# Substitutions at the interface between a nanobody and CutA

The surface covered by the nanobody combined loops, strand residues and parts of helices on CutA, a divalent-cation tolerance protein from a Thorarchaeota archaeon. It presented aromatic rings, charged side chains and exposed backbone. All structures were computed, and every effect on binding should be read as a prediction drawn from them, not as a measurement.

Target sequence: MKEYIIAITTCPEAESYKLAQILVDTKVCACVNIIPSVKSVYNWKGDIITDSEAILFIKTEARFEEMLKSVITKNHSYELPEFIVLKIESGSKDYLEWISANLLMPSS

Starting nanobody sequence: QVQLVESGGGVVQTGDSLMLSCTVSGHISSINAMGWFRQTPRKQREFVAAIFIRNGREIYGNSVKGRFTVSRDNAKNMVYLRMNSLKPEDTAVYFCAVKENPRGSVTRPEKYDYWGQGTQVTVSS

The two are predicted to dock like this:
């Protein structure tokens, strides 16, 4: 059975559209939602850092996880880009089939 | 005390090549990336190129992609910018910079922790 995932990465908002286009163009994912105006808060060398970012919400099949990570890493302007994966427990059949139809290699 | 020193700037003609060097001295706890930026009067610093020190991955600004090459010599704590097919539009003061934080974009000058004094590159017609 096909397993669908959402992968999450972040980047500067100004770079988000280009990164999303690259990801969709390579067909390692079917769709990227860009969530702008995100504040990222984290610790760096004992200081609390606040960055302004966008979240890329990336829909694909689980079999593309490693290839997707590789494409993100190669095209991302951070050395340590966020890459977190969530399983899609369920979705509409037609939408999930649309995801599969738009990927590099058909699952047969 | 951290110091960055650029060298290799000068006056050249359109179509020429030039190589800039940047030497890093002093104690830096970690180096994520080294970047090259350039600035003309009345403009903000423009991203030119960067290299990640650990894995050697290179990132280029759109205006220089295919013409410029960034490289490194970790043993000598040096980074280089080879500039081919120079155009009058490439005339600027070129700065090298060091970024310690592995988060944050190498294309954004405010993410860099240390800066050199700059070296002038002038490309005449």
């Amino acid at each position: 059975m096909k397993e669908y995932i959402i992968a999450i990465t972040t980047c500067p908002e100004a770079e988000s559209y280009k990164l999303a286009q690259i990801l969709v163009d390579t067909k390692v994912c079917a769709c990227v939602n860009i969530i702008p105006s995100v504040k990222s808060v984290y610790n760096w060398k004992g200081d609390i850092i606040t960055d302004s970012e966008a979240i890329l919400f990336i829909k694909t099949e689980a079999r593309f996880e490693e290839m997707l990570k590789s494409v993100i890493t190669k095209n991302h302007s951070y050395e340590l880009p966020e890459f977190i994966v969530l399983k899609i427990e369920s979705g509409s059949k037609d939408y999930l089939e649309w995801i599969s139809a738009n990927l590099l290699m058909p699952s047969s | 005390q951290v110091q960055l020193v650029e060298s290799g700037g000068g006056v050249v003609q359109t179509g020429d090549s030039l190589m800039l060097s940047c030497t890093v001295s002093g104690h830096i706890s970690s180096i994520n990336a080294m970047g090259w930026f350039r600035q003309t009067p009345r403009k903000q610093r423009e991203f030119v190129a960067a290299i990640f020190i650990r894995n050697g991955r290179e990132i280029y600004g759109n205006s220089v992609k295919g013409r410029f090459t960034v490289s490194r010599d970790n043993a000598k704590n040096m980074v280089y910018l080879r500039m081919n097919s120079l155009k009058p539009e490439d005339t600027a003061v070129y700065f090298c910079a060091v970024k310690e934080n592995p988060r944050g974009s190498v294309t954004r000058p405010e993410k860099y922790d240390y800066w050199g004094q700059g070296t002038q590159v002038t490309v005449s017609s």

Residues were numbered sequentially along each chain, without an antibody numbering scheme. In the starting model, the binder's CDR1 and CDR2 approached the target stretch from T73 to E79, while CDR3 reached from target P12 and E15 across S77 to L80 and on to Y42 and W44. Each variant carried one substitution and was compared with the working design, the best obtained up to that point.

## G104->S

G104, in the binder's CDR3, only grazed target S77 and Y78. Its replacement by serine was predicted to enhance affinity, and the variant became the working design. Serine made the same faint contacts, while binder N32 stopped packing against target E79. The contacts did not explain the gain, although replacing a flexible glycine may have steadied the loop.

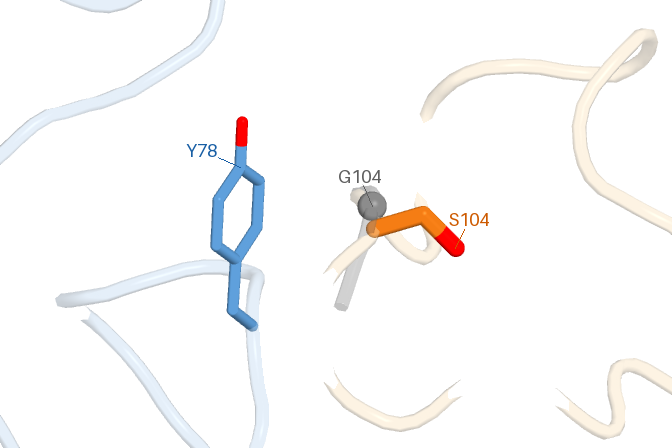
G104->S beside target Y78, with the old side chain in gray, the new one in orange and target residues in blue. In every panel, a dashed line is a polar contact in that particular model; the discussion ignores those that don't recur across predictions.

## N32->Y

In CDR1, N32 formed a hydrogen bond with target E79. With tyrosine there, the modelled interface was far less stable, and the variant was set aside. Y32 scarcely reached E79 and the hydrogen bond disappeared, although binder P102 gained packing against that glutamate. The long aromatic side chain probably could not place its hydroxyl where the short amide had bonded.

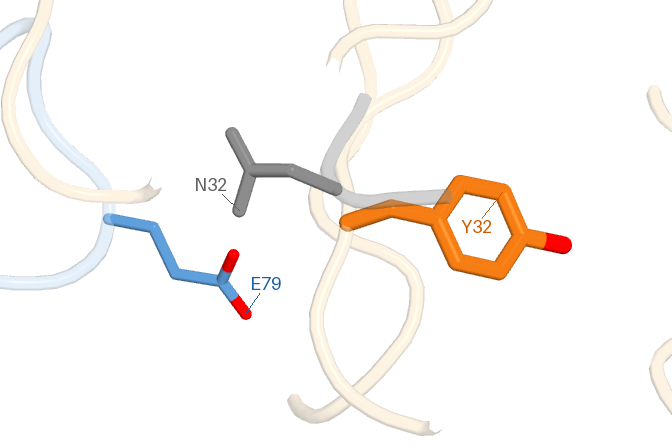
N32->Y shown with target E79.

## N101->R

N101 of CDR3 hydrogen-bonded to target Y42 and lay against W44. The change to arginine was predicted to hurt binding and was not kept. Arginine preserved both interactions, and the only loss was the packing of binder I59 on target S77. These contacts offered little explanation, though a longer, charged residue may have been harder to accommodate beside the two rings.

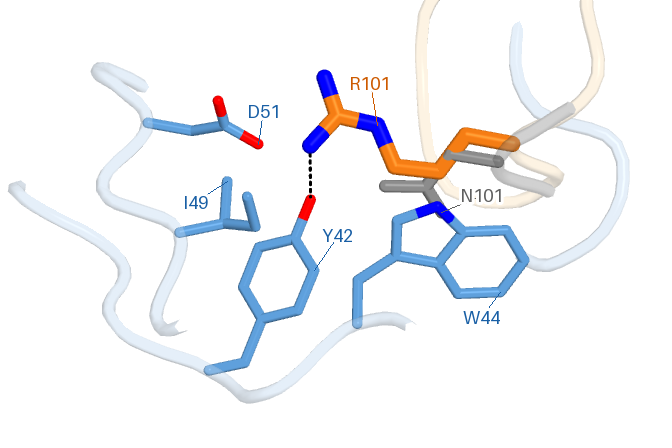
N101->R with target Y42, W44, I49 and D51.

## N32->S

Serine was next tried in place of N32, the CDR1 hydrogen-bond partner of target E79. The variant showed a computed gain in affinity and became the working design. S32 kept the bond, and binder P102 gained packing on E79. Because that packing had also appeared with tyrosine, the likelier advantage was a compact side chain that could still bond to the carboxylate.

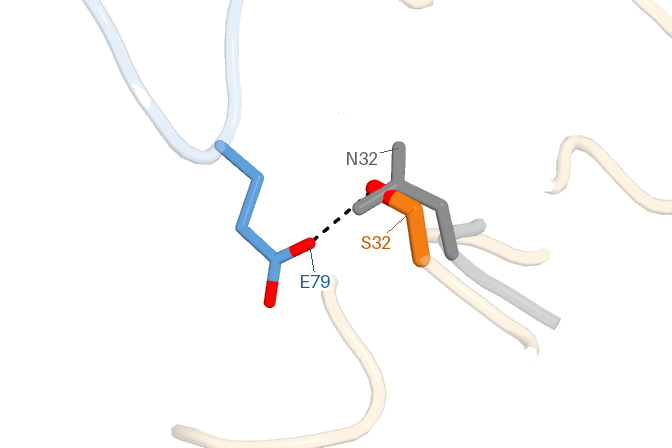
N32->S next to target E79.

## S104->H

Binder S104, which lightly brushed target S77 and Y78, was changed to histidine. According to the model, this likely had no effect on binding, so serine stayed. The imidazole formed hydrogen bonds with target Y42 and D51, but binder R108 lost a salt bridge to D51 that was present in the working design. One polar interaction may simply have been traded for others.

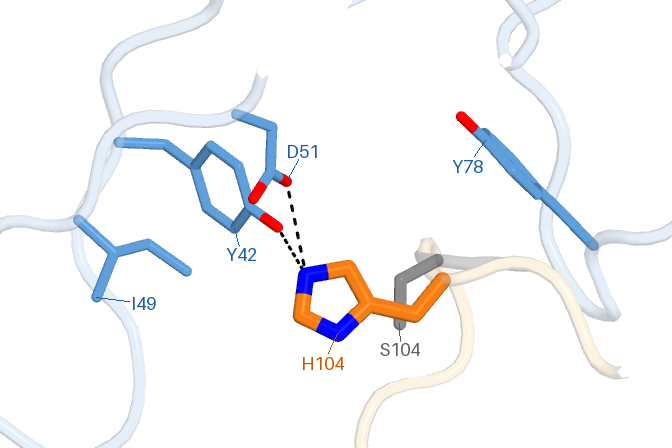
S104->H with target Y42, I49, D51 and Y78.

## S105->Y

S105 in CDR3 packed against target P12 and Y78 and hydrogen-bonded to E15 and S77. Tyrosine was predicted to weaken binding greatly and was rejected. It lay against P12, E15 and S77 and still bonded to E15, but lost the S77 bond and the Y78 contact.

Elsewhere, binder R57 lost its hydrogen bond to the target Y78 backbone, and binder I59 and P102 came away from target S77 and E79, respectively. The ring seemed too large for this site, disturbing CDR2 as well as CDR3.

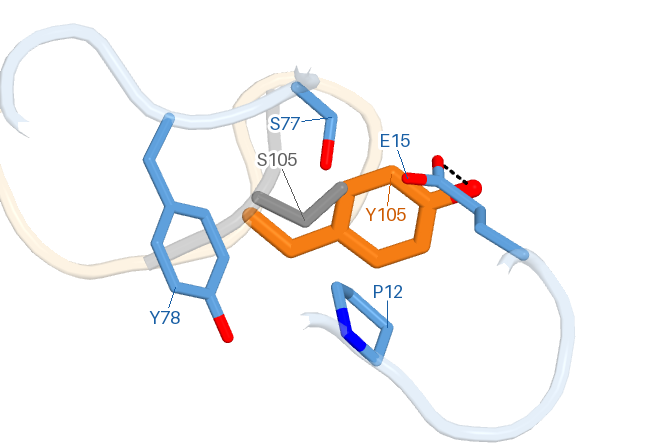
S105->Y among target P12, E15, S77 and Y78.

## F52->W

The ring of F52, in the binder's CDR2, rested on target Y78 and E79. Tryptophan was classed as strongly affinity-reducing in the prediction, and phenylalanine was retained. The indole extended the packing to target S77, yet binder R57 lost its bond to the Y78 backbone and binder R108 its salt bridge with target D51. The extra bulk probably displaced neighbouring interactions.

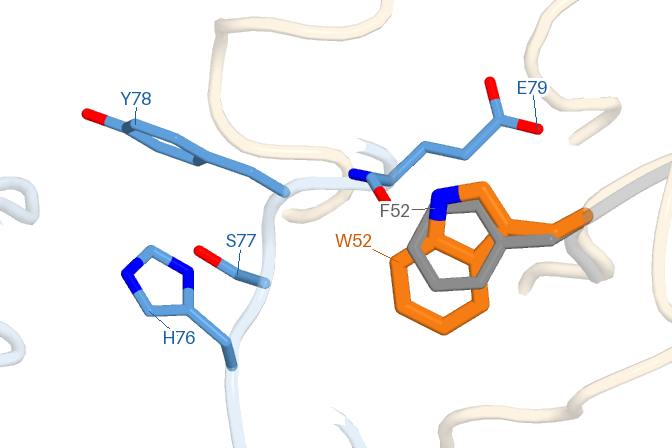
F52->W against target H76, S77, Y78 and E79.

## S104->V

Valine replaced binder S104, removing the hydroxyl from a residue in marginal contact with target S77 and Y78. The modelled interface was about as stable as before, and the working design was unchanged. V104 skimmed target Y42, D51, S77 and Y78 without packing firmly, which suggested that the serine hydroxyl was dispensable.

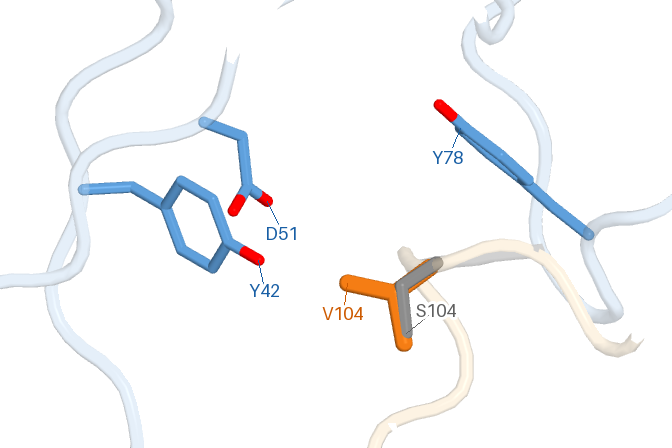
S104->V near target Y42, D51 and Y78.

## R54->H

R54 of CDR2 formed a salt bridge with target E79. The change to histidine was predicted to be neutral for binding and was not adopted. H54 packed on E79 and hydrogen-bonded to it, including through its own backbone, while binder P102 lost its packing there. These close contacts apparently compensated for the missing ion pair.

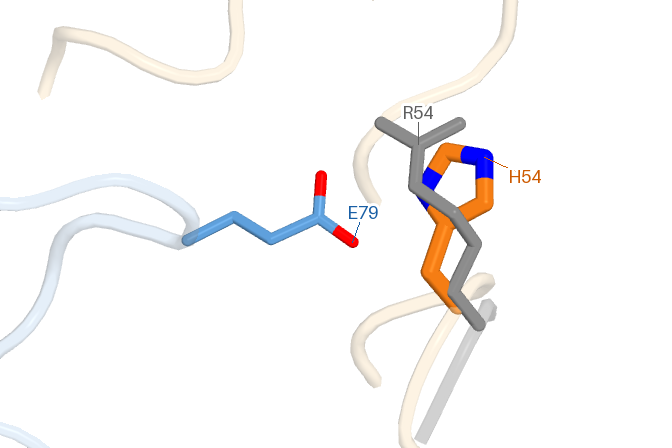
R54->H alongside target E79.

## S104->D

Aspartate introduced a negative charge at binder position 104, where serine had made only glancing contact with target S77 and Y78. Computed affinity was on a par with the working design, which kept serine. D104 hydrogen-bonded to target Y42 but sat near the like-charged D51. Attraction and repulsion may have cancelled, or the position may have been largely indifferent to side-chain chemistry.

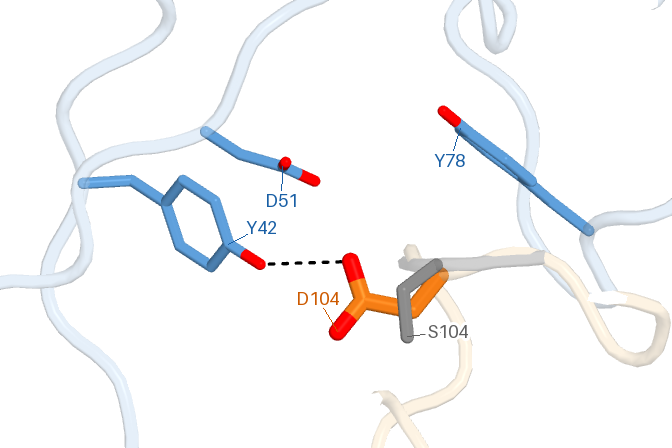
S104->D with target Y42, D51 and Y78.

## F52->L

Leucine was substituted for binder F52, whose ring covered target Y78 and E79. The model indicated that this likely diminished binding severely, and the variant was discarded. L52 reached E79 alone, binder S32 exchanged its E79 hydrogen bond for simple packing, and binder R57 lost its bond to the Y78 backbone. Hydrophobicity alone seemed insufficient without the flat phenyl shape.

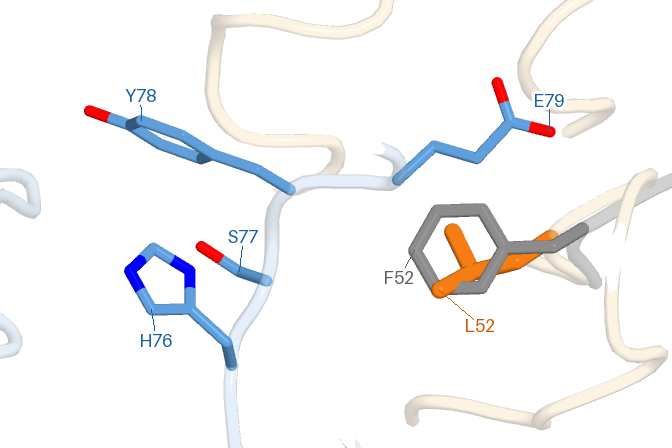
F52->L facing target H76, S77, Y78 and E79.

## R108->D

R108 in CDR3 lay against target P12 and formed a salt bridge with D51. Reversing its charge with aspartate was predicted to leave binding essentially unchanged, and arginine remained. D108 had no persistent contact with the target. The arginine's interactions therefore appeared to contribute little, as can happen when an ion pair competes with water.

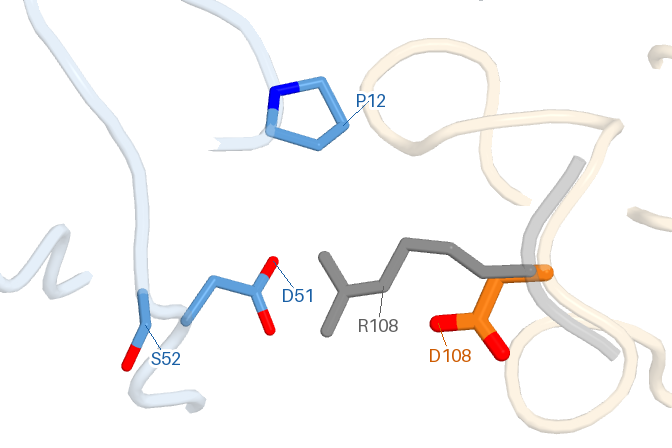
R108->D with target P12, D51 and S52.

## S105->R

Arginine took the place of binder S105, which touched target P12 and Y78 and bonded to E15 and S77. This was judged affinity-reducing in the prediction and was not carried forward. R105 packed on P12 and E15 and formed a salt bridge with E15, but lost contact with S77 and Y78.

In CDR2, R54 lost its salt bridge to target E79, R57 its bond to the Y78 backbone, and I59 its packing on S77. A complementary charge apparently could not offset the disruption caused by a long side chain.

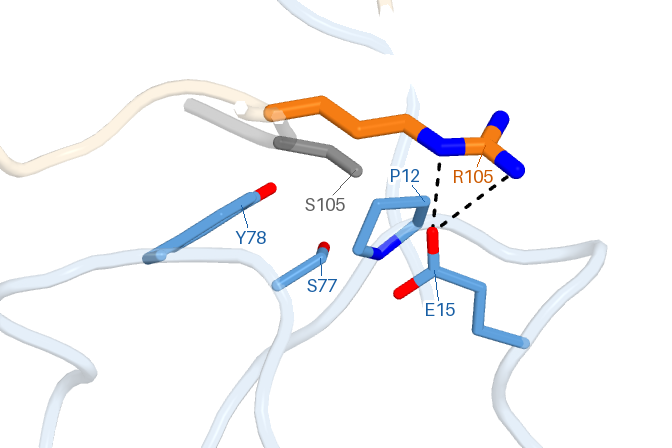
S105->R amid target P12, E15, S77 and Y78.

## T107->L

T107 of CDR3 hydrogen-bonded to target E15. With leucine there, the modelled interface was more stable, and this variant became the working design. L107 gave up the bond and packed against E15 and S77, while binder I59 lost its own S77 contact. Covering the nonpolar carbons of these polar residues was plausibly worth more than the hydrogen bond, particularly as binder S105 still supplied one to E15.

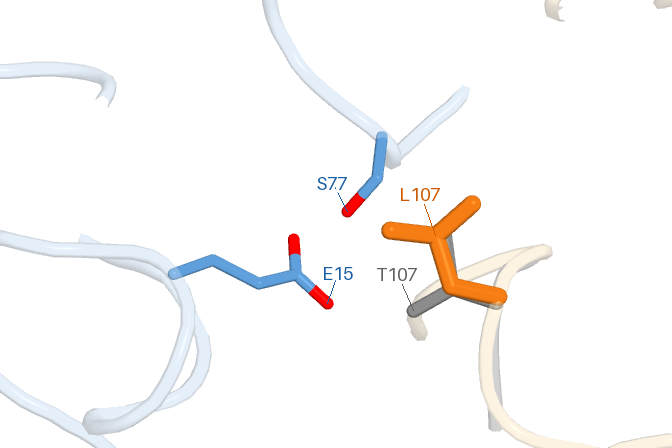
T107->L beside target E15 and S77.

## R108->L

Binder R108, in contact with target P12 and paired with D51, was changed to leucine. The substitution was predicted to be neutral for binding and was left out. L108 kept the P12 packing without the salt bridge. Binder R54 also lost a backbone hydrogen bond to target E79, and binder P102 its packing on L80. As with aspartate, a positive charge at position 108 seemed unnecessary.

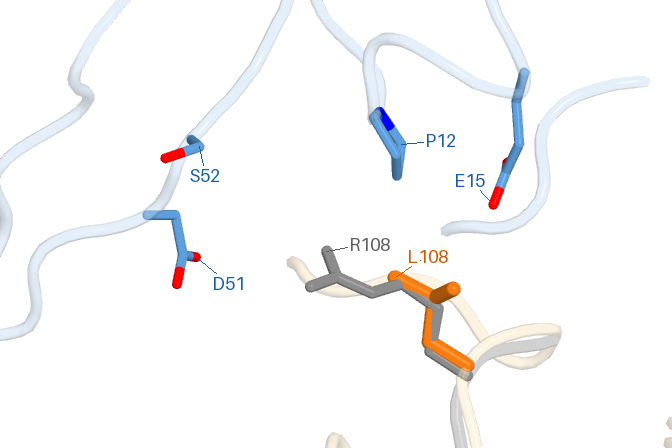
R108->L with target P12, E15, D51 and S52.

## S105->K

Lysine replaced binder S105, the residue that packed on target P12 and Y78 and hydrogen-bonded to E15 and S77. The variant showed a large computed loss in affinity and was rejected. K105 retained only the P12 contact and formed no salt bridge with E15.

Binder R57 again lost its bond to the Y78 backbone, and binder R103 and L107 lost packing on target L80 and E15, respectively. All three larger residues thus pointed to a confined site suited to a small hydroxyl side chain.

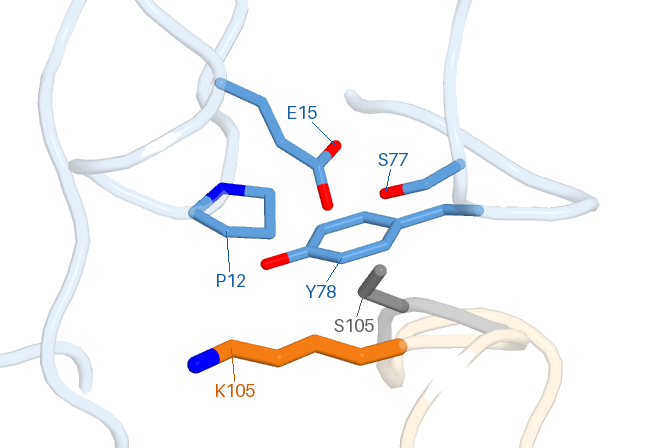
S105->K surrounded by target P12, E15, S77 and Y78.

## F52->Y

Tyrosine added a hydroxyl to binder F52, which packed on target Y78 and E79. By the model's account this likely diminished binding, though less severely than tryptophan or leucine had, and it was not kept. Y52 preserved the packing and hydrogen-bonded to the backbone of target S77, Y78 and E79. However, binder R57 lost its Y78 backbone bond, suggesting that the hydroxyl competed with an interaction already well placed.

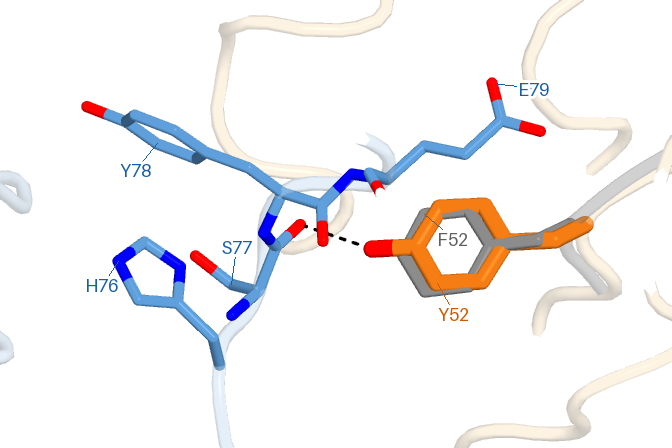
F52->Y with target H76, S77, Y78 and E79.

## I53->S

I53 in CDR2 made only slight contact with target E79. Serine was predicted to leave binding about the same, so isoleucine stayed. S53 formed a hydrogen bond to E79 through its own backbone. The side chain at this position appeared to matter little, and the added bond brought no evident benefit.

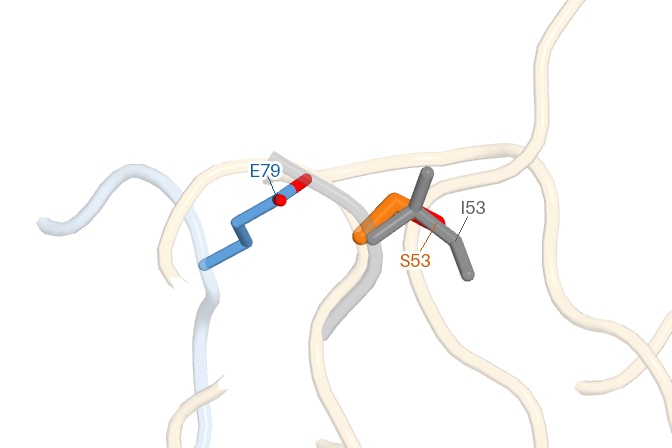
I53->S near target E79.

## V106->N

V106 of CDR3 packed against target S77, and the two residues shared a backbone-to-backbone hydrogen bond. Asparagine was classed as strongly affinity-reducing in the prediction and was not retained. It kept that bond and added another to the S77 backbone, but the packing was lost.

Binder R54 gained a bond to the target E79 backbone and binder R57 packed on N75, whereas the bond from R57 to the Y78 backbone and the salt bridge from binder R108 to target D51 both broke. The new polar contacts probably could not replace valine's close nonpolar fit.

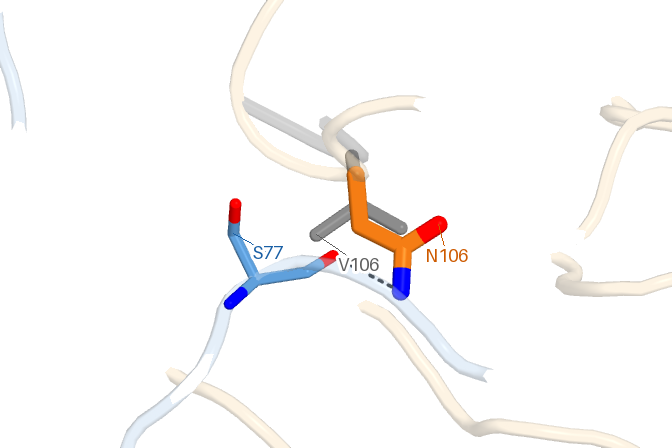
V106->N against target S77.

## The final design

The best design overall combined G104->S, N32->S and T107->L. It was predicted to bind far better than the starting nanobody, and its interface was modelled with confidence.

Final nanobody sequence: QVQLVESGGGVVQTGDSLMLSCTVSGHISSISAMGWFRQTPRKQREFVAAIFIRNGREIYGNSVKGRFTVSRDNAKNMVYLRMNSLKPEDTAVYFCAVKENPRSSVLRPEKYDYWGQGTQVTVSS

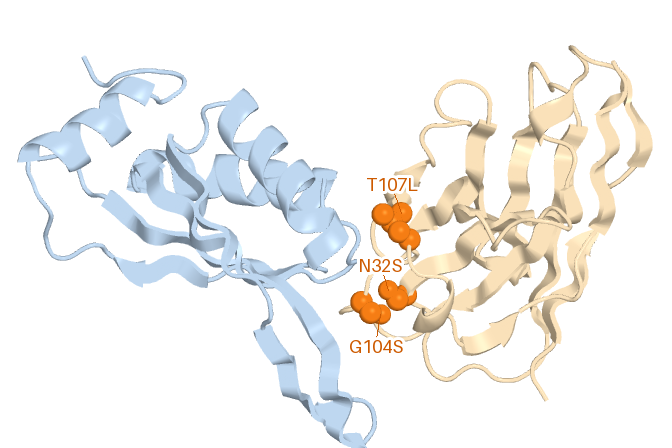
The whole final complex, with the target in pale blue, the binder in pale orange and side chains that differ from the start as orange spheres.

## What the predictions favored on CutA

The interface centred on the target loop from S77 to L80. Around it, the predictions favored a small hydrogen-bonding residue at binder position 32, phenylalanine at 52, serine at 105, compact nonpolar valine at 106 and leucine at 107. Asparagine was preferred to arginine at 101, beside target Y42 and W44. Serine improved on glycine at 104, where histidine, valine and aspartate did about as well as serine. Positions 53, 54 and 108 tolerated the replacements tried.

Binder P102 and R57 both bonded to the target backbone, and binder E100 and K111 paired with target K45 and D51, but none was substituted, so their individual contributions remained untested. Even so, every variant that lost the bond from R57 to the target Y78 backbone was predicted to bind more weakly.

The predictions argued against bulk at binder positions 32 and 105, against enlarging, hydroxylating or removing the ring at 52, and against a polar amide at 106. Added hydrogen bonds or salt bridges were no reliable guide to improvement. The models favored side chains that fitted closely around the target loop while preserving the existing bonds to its backbone.